# A nanobody on the helical face of a bacterial barrel protein

One arginine stands apart in this binding site. Most of its neighbors sit on helices or loops, but it reaches out from a beta strand, offering a positive charge beside a small hydrophobic patch. It belongs to our target, a bacterial stress responsive A/B barrel domain protein, and the binder is a nanobody.

Target sequence: MLKHIVMWRYKDGAEGKSPLEHAQWMKQNLEALVGVVPEILDLEYGIDQMSTPASYHGVLTVVVADAEALKRYANHPEHLKIVDYASRVTESRVVVDYTL

Starting nanobody: QVQLVETGGGLVQPGGSLRLSCAASGFTIGNSYMGWARQVPGKGLEWVSYIYLFDVTEYQDSVKGRFTISRDNAKSTVYLQMNSLKPEDTAVYYCATRKYDFETDEAVESWGQGTQVTVSS

Predicted starting complex, target first:
């Protein structure tokens, strides 16, 4: 199995929202993909509670079967709507993908 | 390089039918998010329909039951069968694809040149 971990830092004031509001939107919409995107074997979105200089605002952990399943997840129409939102409001994004 | 070429537009009477075709090259269409959008005169661009993996389809409410999107992967072609056409369906119809770009973390769109559909008596 492949674990896909993504962290975002959001632009303050983008689309009239705080970084916390962006993280909340991302959490709600990413979690809604469970049961809609069949490639998702497990999904968790966490919002940062510590707010240190090194902190990002939110983290996605998702498990898929393999790299081909990750590509299908990434290209799923409902996921692309979330990618559209994130592309407008994200200051920084980092990603790690590893096998279990 | 992704290229999309639409054909099959034209003039048709209300209640008539047209079949639009979108010939695609430069990528594998079977794994792609493919769709149709239209530019209605005096209005903005709006999505009409799309098709995804395992022939999962979605339609704008105003065309449900009248339009059918399909694809032929062997011919690299996506179709839009438009039945029971109404004057409000008059638009330039564009074929489009959206793909996740792992390098930029963005959805990348490619568009055709468009084909005119005119529904008038």
């Amino acid at each position: 199995m492949l674990k896909h971990i993504v962290m975002w830092r959001y632009k303050d004031g983008a689309e009239g929202k705080s970084p916390l509001e962006h993280a909340q939107w991302m959490k709600q919409n990413l979690e809604a993909l469970v049961g809609v995107v069949p490639e998702i074997l497990d999904l968790e979105y966490g919002i940062d509670q510590m707010s240190t200089p090194a902190s990002y605002h939110g983290v996605l952990t998702v498990v898929v079967a393999d790299a081909e399943a990750l590509k299908r997840y990434a290209n799923h129409p409902e996921h692309l709507k979330i990618v559209d939102y994130a592309s407008r409001v994200t200051e920084s994004r980092v990603v790690v993908d590893y096998t279990l | 390089q992704v290229q999309l070429v639409e054909t099959g537009g034209g003039l048709v009477q209300p209640g008539g039918s047209l079949r639009l075709s979108c010939a695609a090259s430069g990528f594998t269409i079977g794994n792609s998010y493919m769709g149709w959008a239209r530019q209605v005169p005096g209005k903005g661009l709006e999505w009409v329909s799309y098709i995804y993996l395992f022939d999962v389809t979605e339609y704008q409410d105003s065309v449900k039951g009248r339009f059918t999107i399909s694809r032929d992967n062997a011919k690299s072609t996506v179709y839009l069968q438009m039945n029971s056409l109404k004057p409000e369906d008059t638009a330039v119809y564009y074929c489009a694809t959206r793909k996740y770009d792992f390098e930029t973390d963005e959805a990348v769109e490619s568009w055709g040149q468009g084909t005119q559909v005119t529904v008038s008596s």

Residues are numbered sequentially along each chain, with no antibody numbering scheme. Nothing here is measured: the structures are computed, and every effect on binding is a judgment drawn from how a structure predictor rates the interface.

At the start, the nanobody's CDR1 and CDR2 loops lie against the target's Arg72 to Leu80 stretch. CDR3 contributes two aromatic rings, Tyr100 and Phe102, and two salt bridges: Arg98 to the target's Asp84, and Asp105 to that strand arginine, Arg93. Each variant is made from the running best and compared with it, and all swaps are in the nanobody.

## CDR2 and CDR3 around the target's Asn75

With p.Leu53Met + p.Tyr100Phe, predicted affinity decreases. In the starting design, Leu53 of CDR2 rests against the target's Arg72. Tyr100 of CDR3 lies among the target's Ala74, His79, Leu80 and Val83, with a hydrogen bond to Arg93 and a backbone hydrogen bond to Asn75. The variant cannot be placed reliably, so there are no new contacts to inspect, and neither swap can be blamed alone.

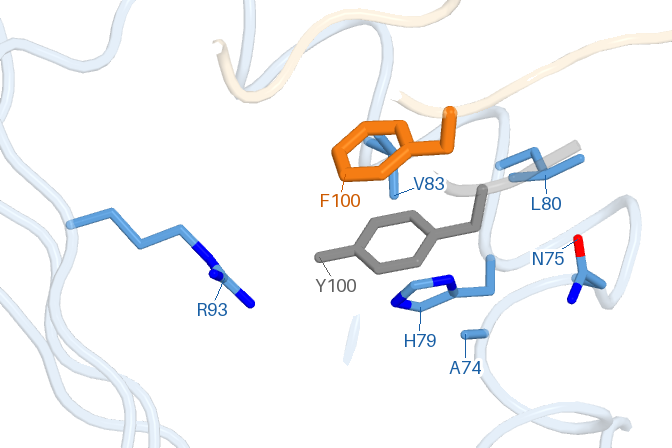
The p.Tyr100Phe swap laid onto the earlier pose, with the old side chain in gray, the new one in orange, and the target's Ala74, Asn75, His79, Leu80, Val83 and Arg93 in blue. Here and below, any dashes link polar atoms that lie close in one sampled model; the text follows the consensus of the predictions, so the two can differ.

The CDR2 variant p.Tyr52Asn is predicted to bind more weakly. Tyr52 lies along the target's Asn75, His76 and Pro77 and hydrogen bonds to the backbone of Arg72 and His76. With asparagine, no trustworthy pose emerges. A short, polar side chain is plausibly a poor cover for the nonpolar ring of Pro77. The starting design remains the running best.

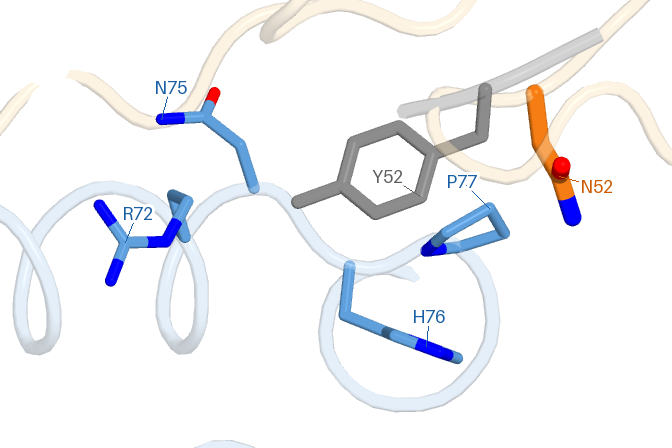
The p.Tyr52Asn swap with the target's Arg72, Asn75, His76 and Pro77.

Two neighboring CDR3 swaps, p.Lys99Met + p.Tyr100Phe, are superior by the score. Lys99 only grazes the target's Asn75, whereas the uncharged Met99 settles against it. Phe100 keeps Ala74, Val83 and the backbone bond to Asn75, but gives up His79, Leu80 and, having no hydroxyl, the bond to Arg93. The nanobody's Phe102 also loses the target's Leu70.

Meanwhile, Asn31 in CDR1 gains a hydrogen bond to the target's Glu68, a contact with Arg72 and a backbone bond to Asn75. That suggests a small reseating of the loops, though this comparison cannot divide the credit between the swaps. Both go into the running best.

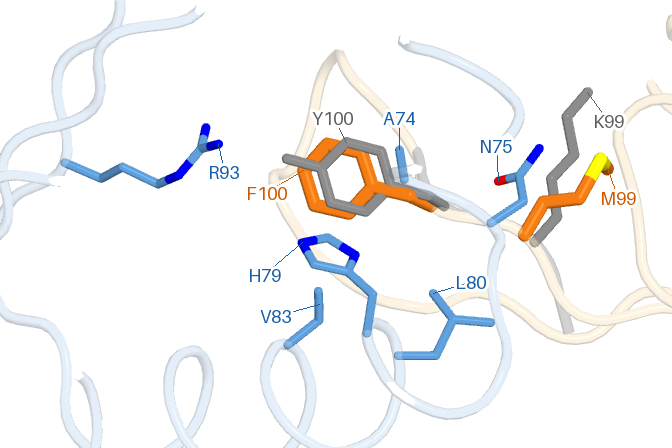
The p.Lys99Met + p.Tyr100Phe swaps with the target's Ala74, Asn75, His79, Leu80, Val83 and Arg93.

On this new background, p.Leu53Met increases predicted affinity and is carried forward. Where leucine touches the target's Arg72, the longer, more flexible methionine reaches His76 as well. The nanobody's Asn31 adds a hydrogen bond to Arg72 and its Phe54 meets the target's Pro38, while Tyr52 lets go of His76 and the Arg72 backbone.

This design differs from the very first variant only in having methionine in place of lysine at position 99. Met99 therefore appears to be what lets Met53 and Phe100 work together, perhaps because it removes a positive charge from the edge of the interface.

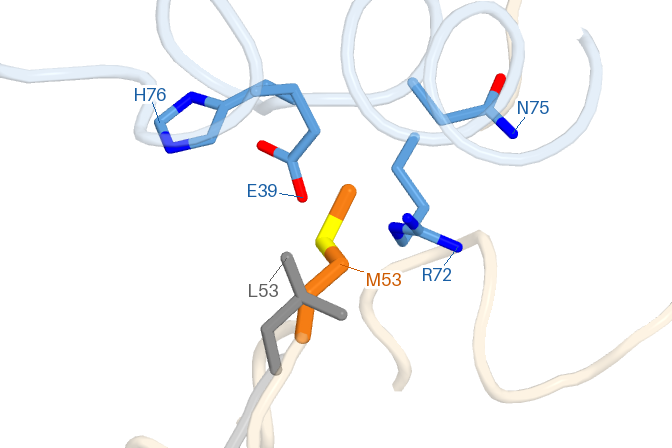
The p.Leu53Met swap with the target's Glu39, Arg72, Asn75 and His76.

## The CDR3 salt bridges

Predicted affinity decreases sharply with p.Arg98Lys. The local contacts do not explain it, since lysine, like arginine, leans on the target's Leu80 and pairs with Asp84. The visible losses are in CDR1, where Asn31 parts from the target's Glu68, Lys71 and Arg72. Arginine's longer reach and flat, charged tip may hold the nanobody at an angle that lysine cannot maintain.

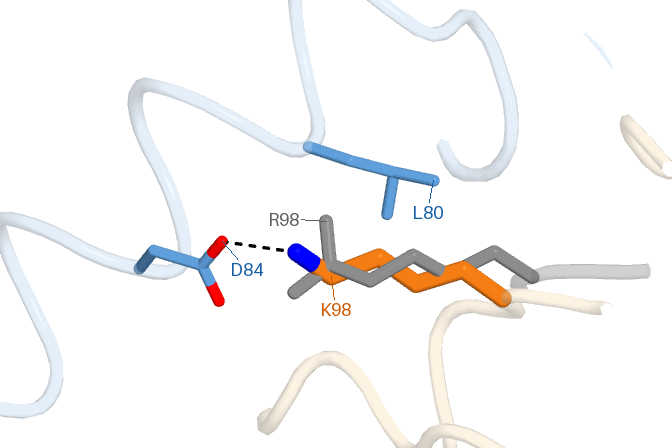
The p.Arg98Lys swap with the target's Leu80 and Asp84.

The variant p.Asp105Thr is far inferior by the score. Asp105 sits against the target's Arg93 and forms a salt bridge with it. Threonine has no charge to offer and makes no consistent contact, and the nanobody adopts another pose. The ion pair probably helps fix where CDR3 lands, so the running best keeps its aspartate.

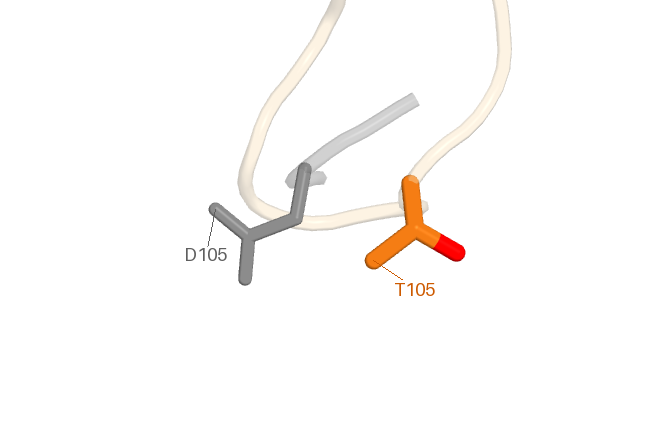
The p.Asp105Thr swap, with the old binder laid onto the new pose and no target residue near enough to draw.

## Along the helix from Glu68 to Ala74

In CDR1, p.Asn31Glu is predicted to bind much more weakly. Asn31 hydrogen bonds to both the target's Glu68 and Arg72 and rests against Lys71 and Arg72. Glutamate retains only the backbone bond to Asn75 and brings its negative charge close to Glu68. A neutral amide can donate to an acid and accept from a base, which suits this mixed patch. Glutamate likely suffers from repulsion, and perhaps from its extra length too.

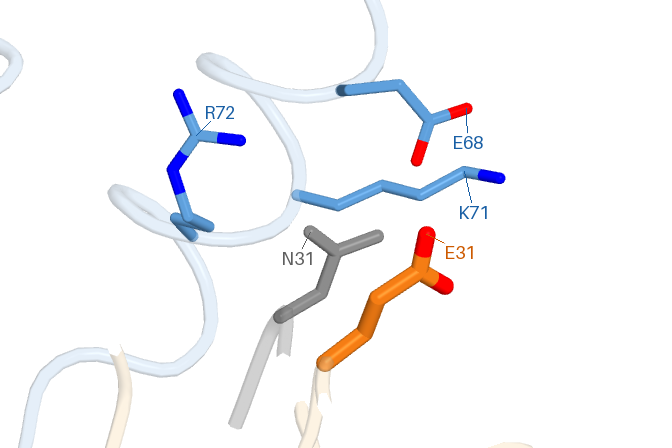
The p.Asn31Glu swap with the target's Glu68, Lys71 and Arg72.

The CDR3 swap p.Phe102His brings a large decrease in predicted affinity. Phe102 covers the target's Ala74 and Lys71, whose long stem offers a nonpolar surface. His102 turns up beside the target's Trp25 and Tyr85 instead, in a different pose altogether. The smaller, more polar ring seems unable to hold the original spot, and the running best is unchanged.

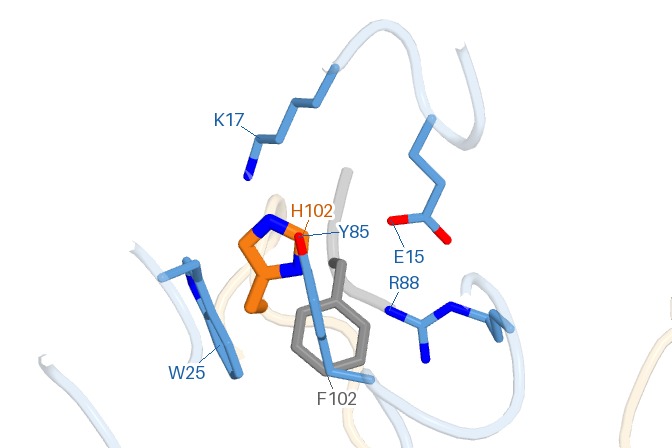
The p.Phe102His swap, with the old binder laid onto the new pose, near the target's Glu15, Lys17, Trp25, Tyr85 and Arg88.

## CDR1 and the rim of the site

The variant p.Tyr33Val is predicted to bind more tightly and becomes the running best. By this stage, Tyr33 in CDR1 touches only the target's Pro77, and valine does the same, so the contacts do not account for the gain. A compact hydrophobic side chain may simply cover the proline with less crowding.

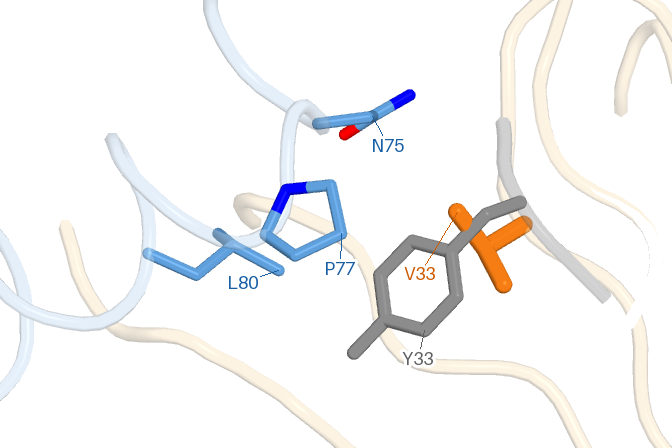
The p.Tyr33Val swap with the target's Asn75, Pro77 and Leu80.

Combining p.Thr28Val + p.Asp105Trp gives a design that is far inferior by the score. Thr28 in CDR1 just brushes the target's Glu68, while Asp105 holds the salt bridge to Arg93. The variant has no dependable placement on the target. Replacing the acid with a bulky, neutral ring is the likelier cause, given the threonine result at position 105, but the valine's share is unknown.

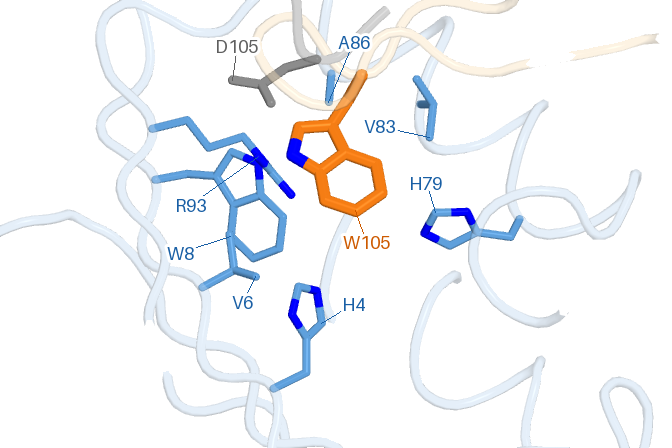
The p.Asp105Trp swap laid onto the earlier pose, with the target's His4, Val6, Trp8, His79, Val83, Ala86 and Arg93.

Predicted affinity holds about level with p.Thr28Asn. Asparagine turns threonine's glancing contact with the target's Glu68 into a hydrogen bond, while the nanobody's Ser32 loses touch with the target's Asn75. The two may cancel, and a hydrogen bond at an exposed rim often earns little because water is an equally good partner. Thr28 stays.

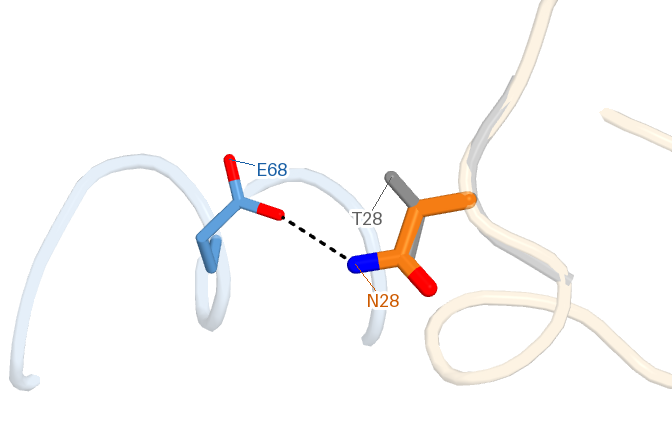
The p.Thr28Asn swap with the target's Glu68.

At the CDR3 edge, p.Glu106Phe is predicted to bind far more weakly. Glu106 only skims the target's Val83 and Ser87, yet phenylalanine finds no lasting contact and the pose changes. So slight a contact hardly explains the loss. The glutamate may support the loop's shape, or a large hydrophobic ring here may favor another arrangement.

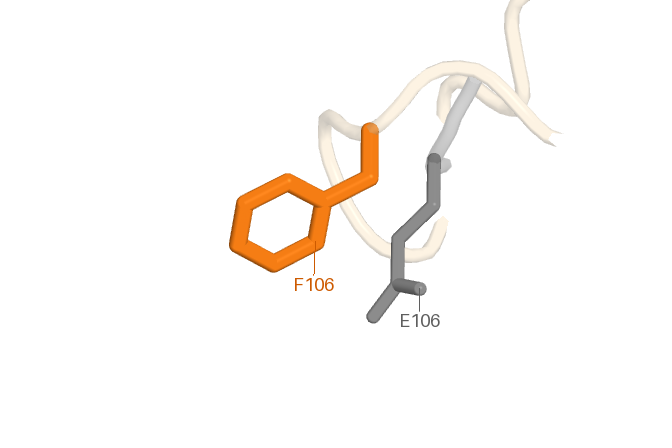
The p.Glu106Phe swap, with the old binder laid onto the new pose and no target residue within drawing range.

## From Glu68 across Pro77 to Arg93

Lengthening the CDR1 amide with p.Asn31Gln decreases predicted affinity. Glutamine keeps the backbone bond to the target's Asn75 but loses asparagine's contacts with Glu68, Lys71 and Arg72. The nanobody's Ser32 and Met99 also leave Asn75. In exchange, its Tyr50 meets Pro77 and its Tyr52 regains Asn75 and the Arg72 backbone, evidently not enough. Taken with the glutamate variant, this suggests that length matters at position 31 and that a negative charge adds a further penalty.

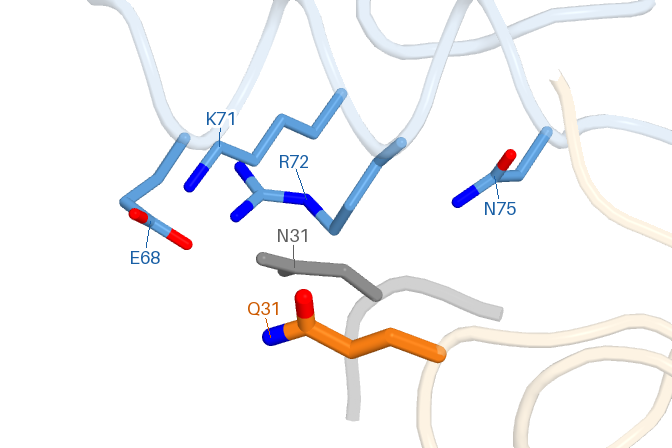
The p.Asn31Gln swap with the target's Glu68, Lys71, Arg72 and Asn75.

In CDR2, p.Tyr52Met makes no real difference by the score, and the tyrosine is retained. Tyr52 now contacts only the target's Pro77, and methionine preserves that contact. The position seems to need nonpolar bulk more than an aromatic ring, which fits the asparagine result, although that came from an earlier background.

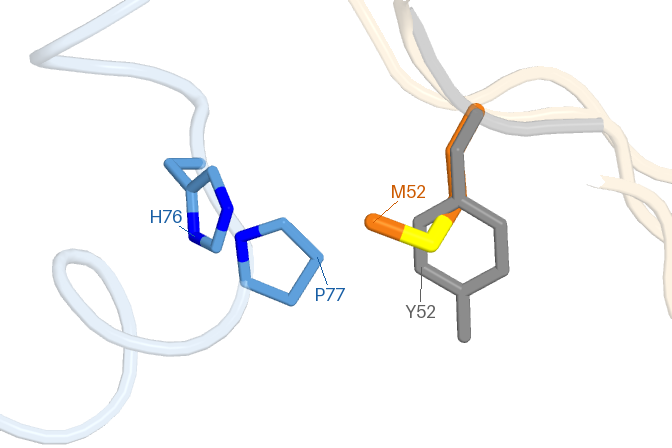
The p.Tyr52Met swap with the target's His76 and Pro77.

For p.Asn31Gln + p.Arg98Asn, predicted affinity falls steeply. The swaps disturb both Asn31's hydrogen bonds to the target's Glu68 and Arg72 and Arg98's hold on Leu80 and Asp84, and no convincing pose results. Glutamine alone costs less, so the short, neutral Asn98, which cannot form a salt bridge, probably deepens the loss.

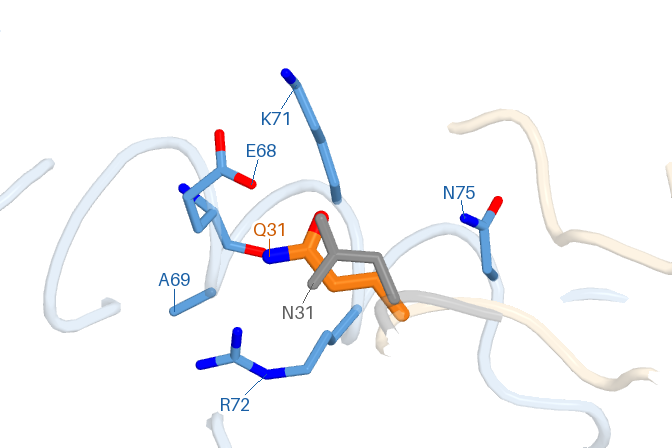
The p.Asn31Gln swap laid onto the earlier pose, with the target's Glu68, Ala69, Lys71, Arg72 and Asn75.

The CDR3 variant p.Asp105Pro is predicted to bind much more weakly. The salt bridge to the target's Arg93 disappears, proline makes no stable contact, and the nanobody shifts to a different pose. Proline may also strain the loop, but what it shares with threonine and tryptophan is the missing negative charge.

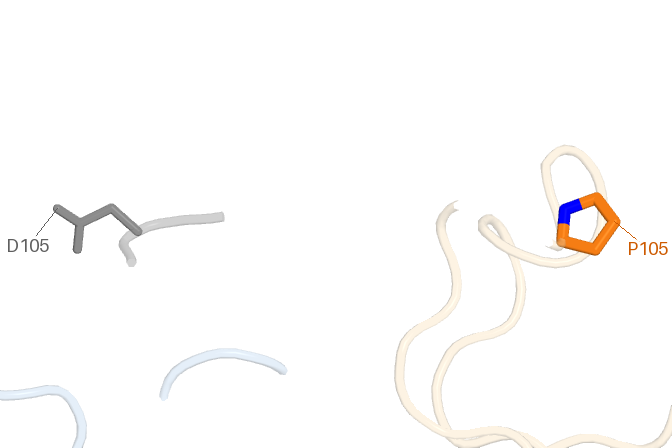
The p.Asp105Pro swap, with the old binder laid onto the new pose and no target residue close enough to show.

## What this target wants

The best design overall carries p.Tyr33Val + p.Leu53Met + p.Lys99Met + p.Tyr100Phe. It is far superior to the start by the score, and its interface is predicted with confidence.

Final nanobody: QVQLVETGGGLVQPGGSLRLSCAASGFTIGNSVMGWARQVPGKGLEWVSYIYMFDVTEYQDSVKGRFTISRDNAKSTVYLQMNSLKPEDTAVYYCATRMFDFETDEAVESWGQGTQVTVSS

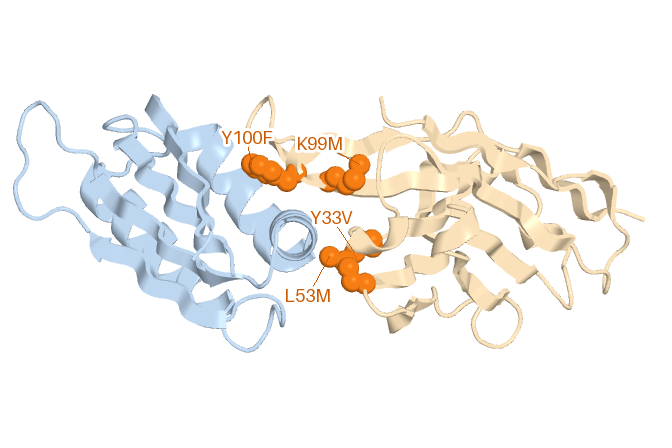
The whole final complex, with the target in pale blue, the nanobody in pale orange and the side chains that differ from the start as orange spheres.

The predictions favor a largely nonpolar center held by precise polar contacts. On the nanobody, that means Asp105 for the target's Arg93, arginine specifically at position 98 for Asp84 and Leu80, and the short, neutral Asn31 between Glu68 and Arg72.

In the center, they favor Phe102 over the target's Lys71 and Ala74, and Phe100, accompanied by Met99, over Ala74, Asn75 and Val83. Flexible Met53 suits Arg72 and His76. The target's Pro77 is best met by a compact valine at position 33 and a sizable hydrophobic residue, tyrosine or methionine, at position 52.

The predictions argue against removing either salt bridge, lengthening or acidifying position 31, and putting asparagine at 52, histidine at 102 or phenylalanine at 106. An extra hydrogen bond from position 28 at the rim brings no clear predicted gain.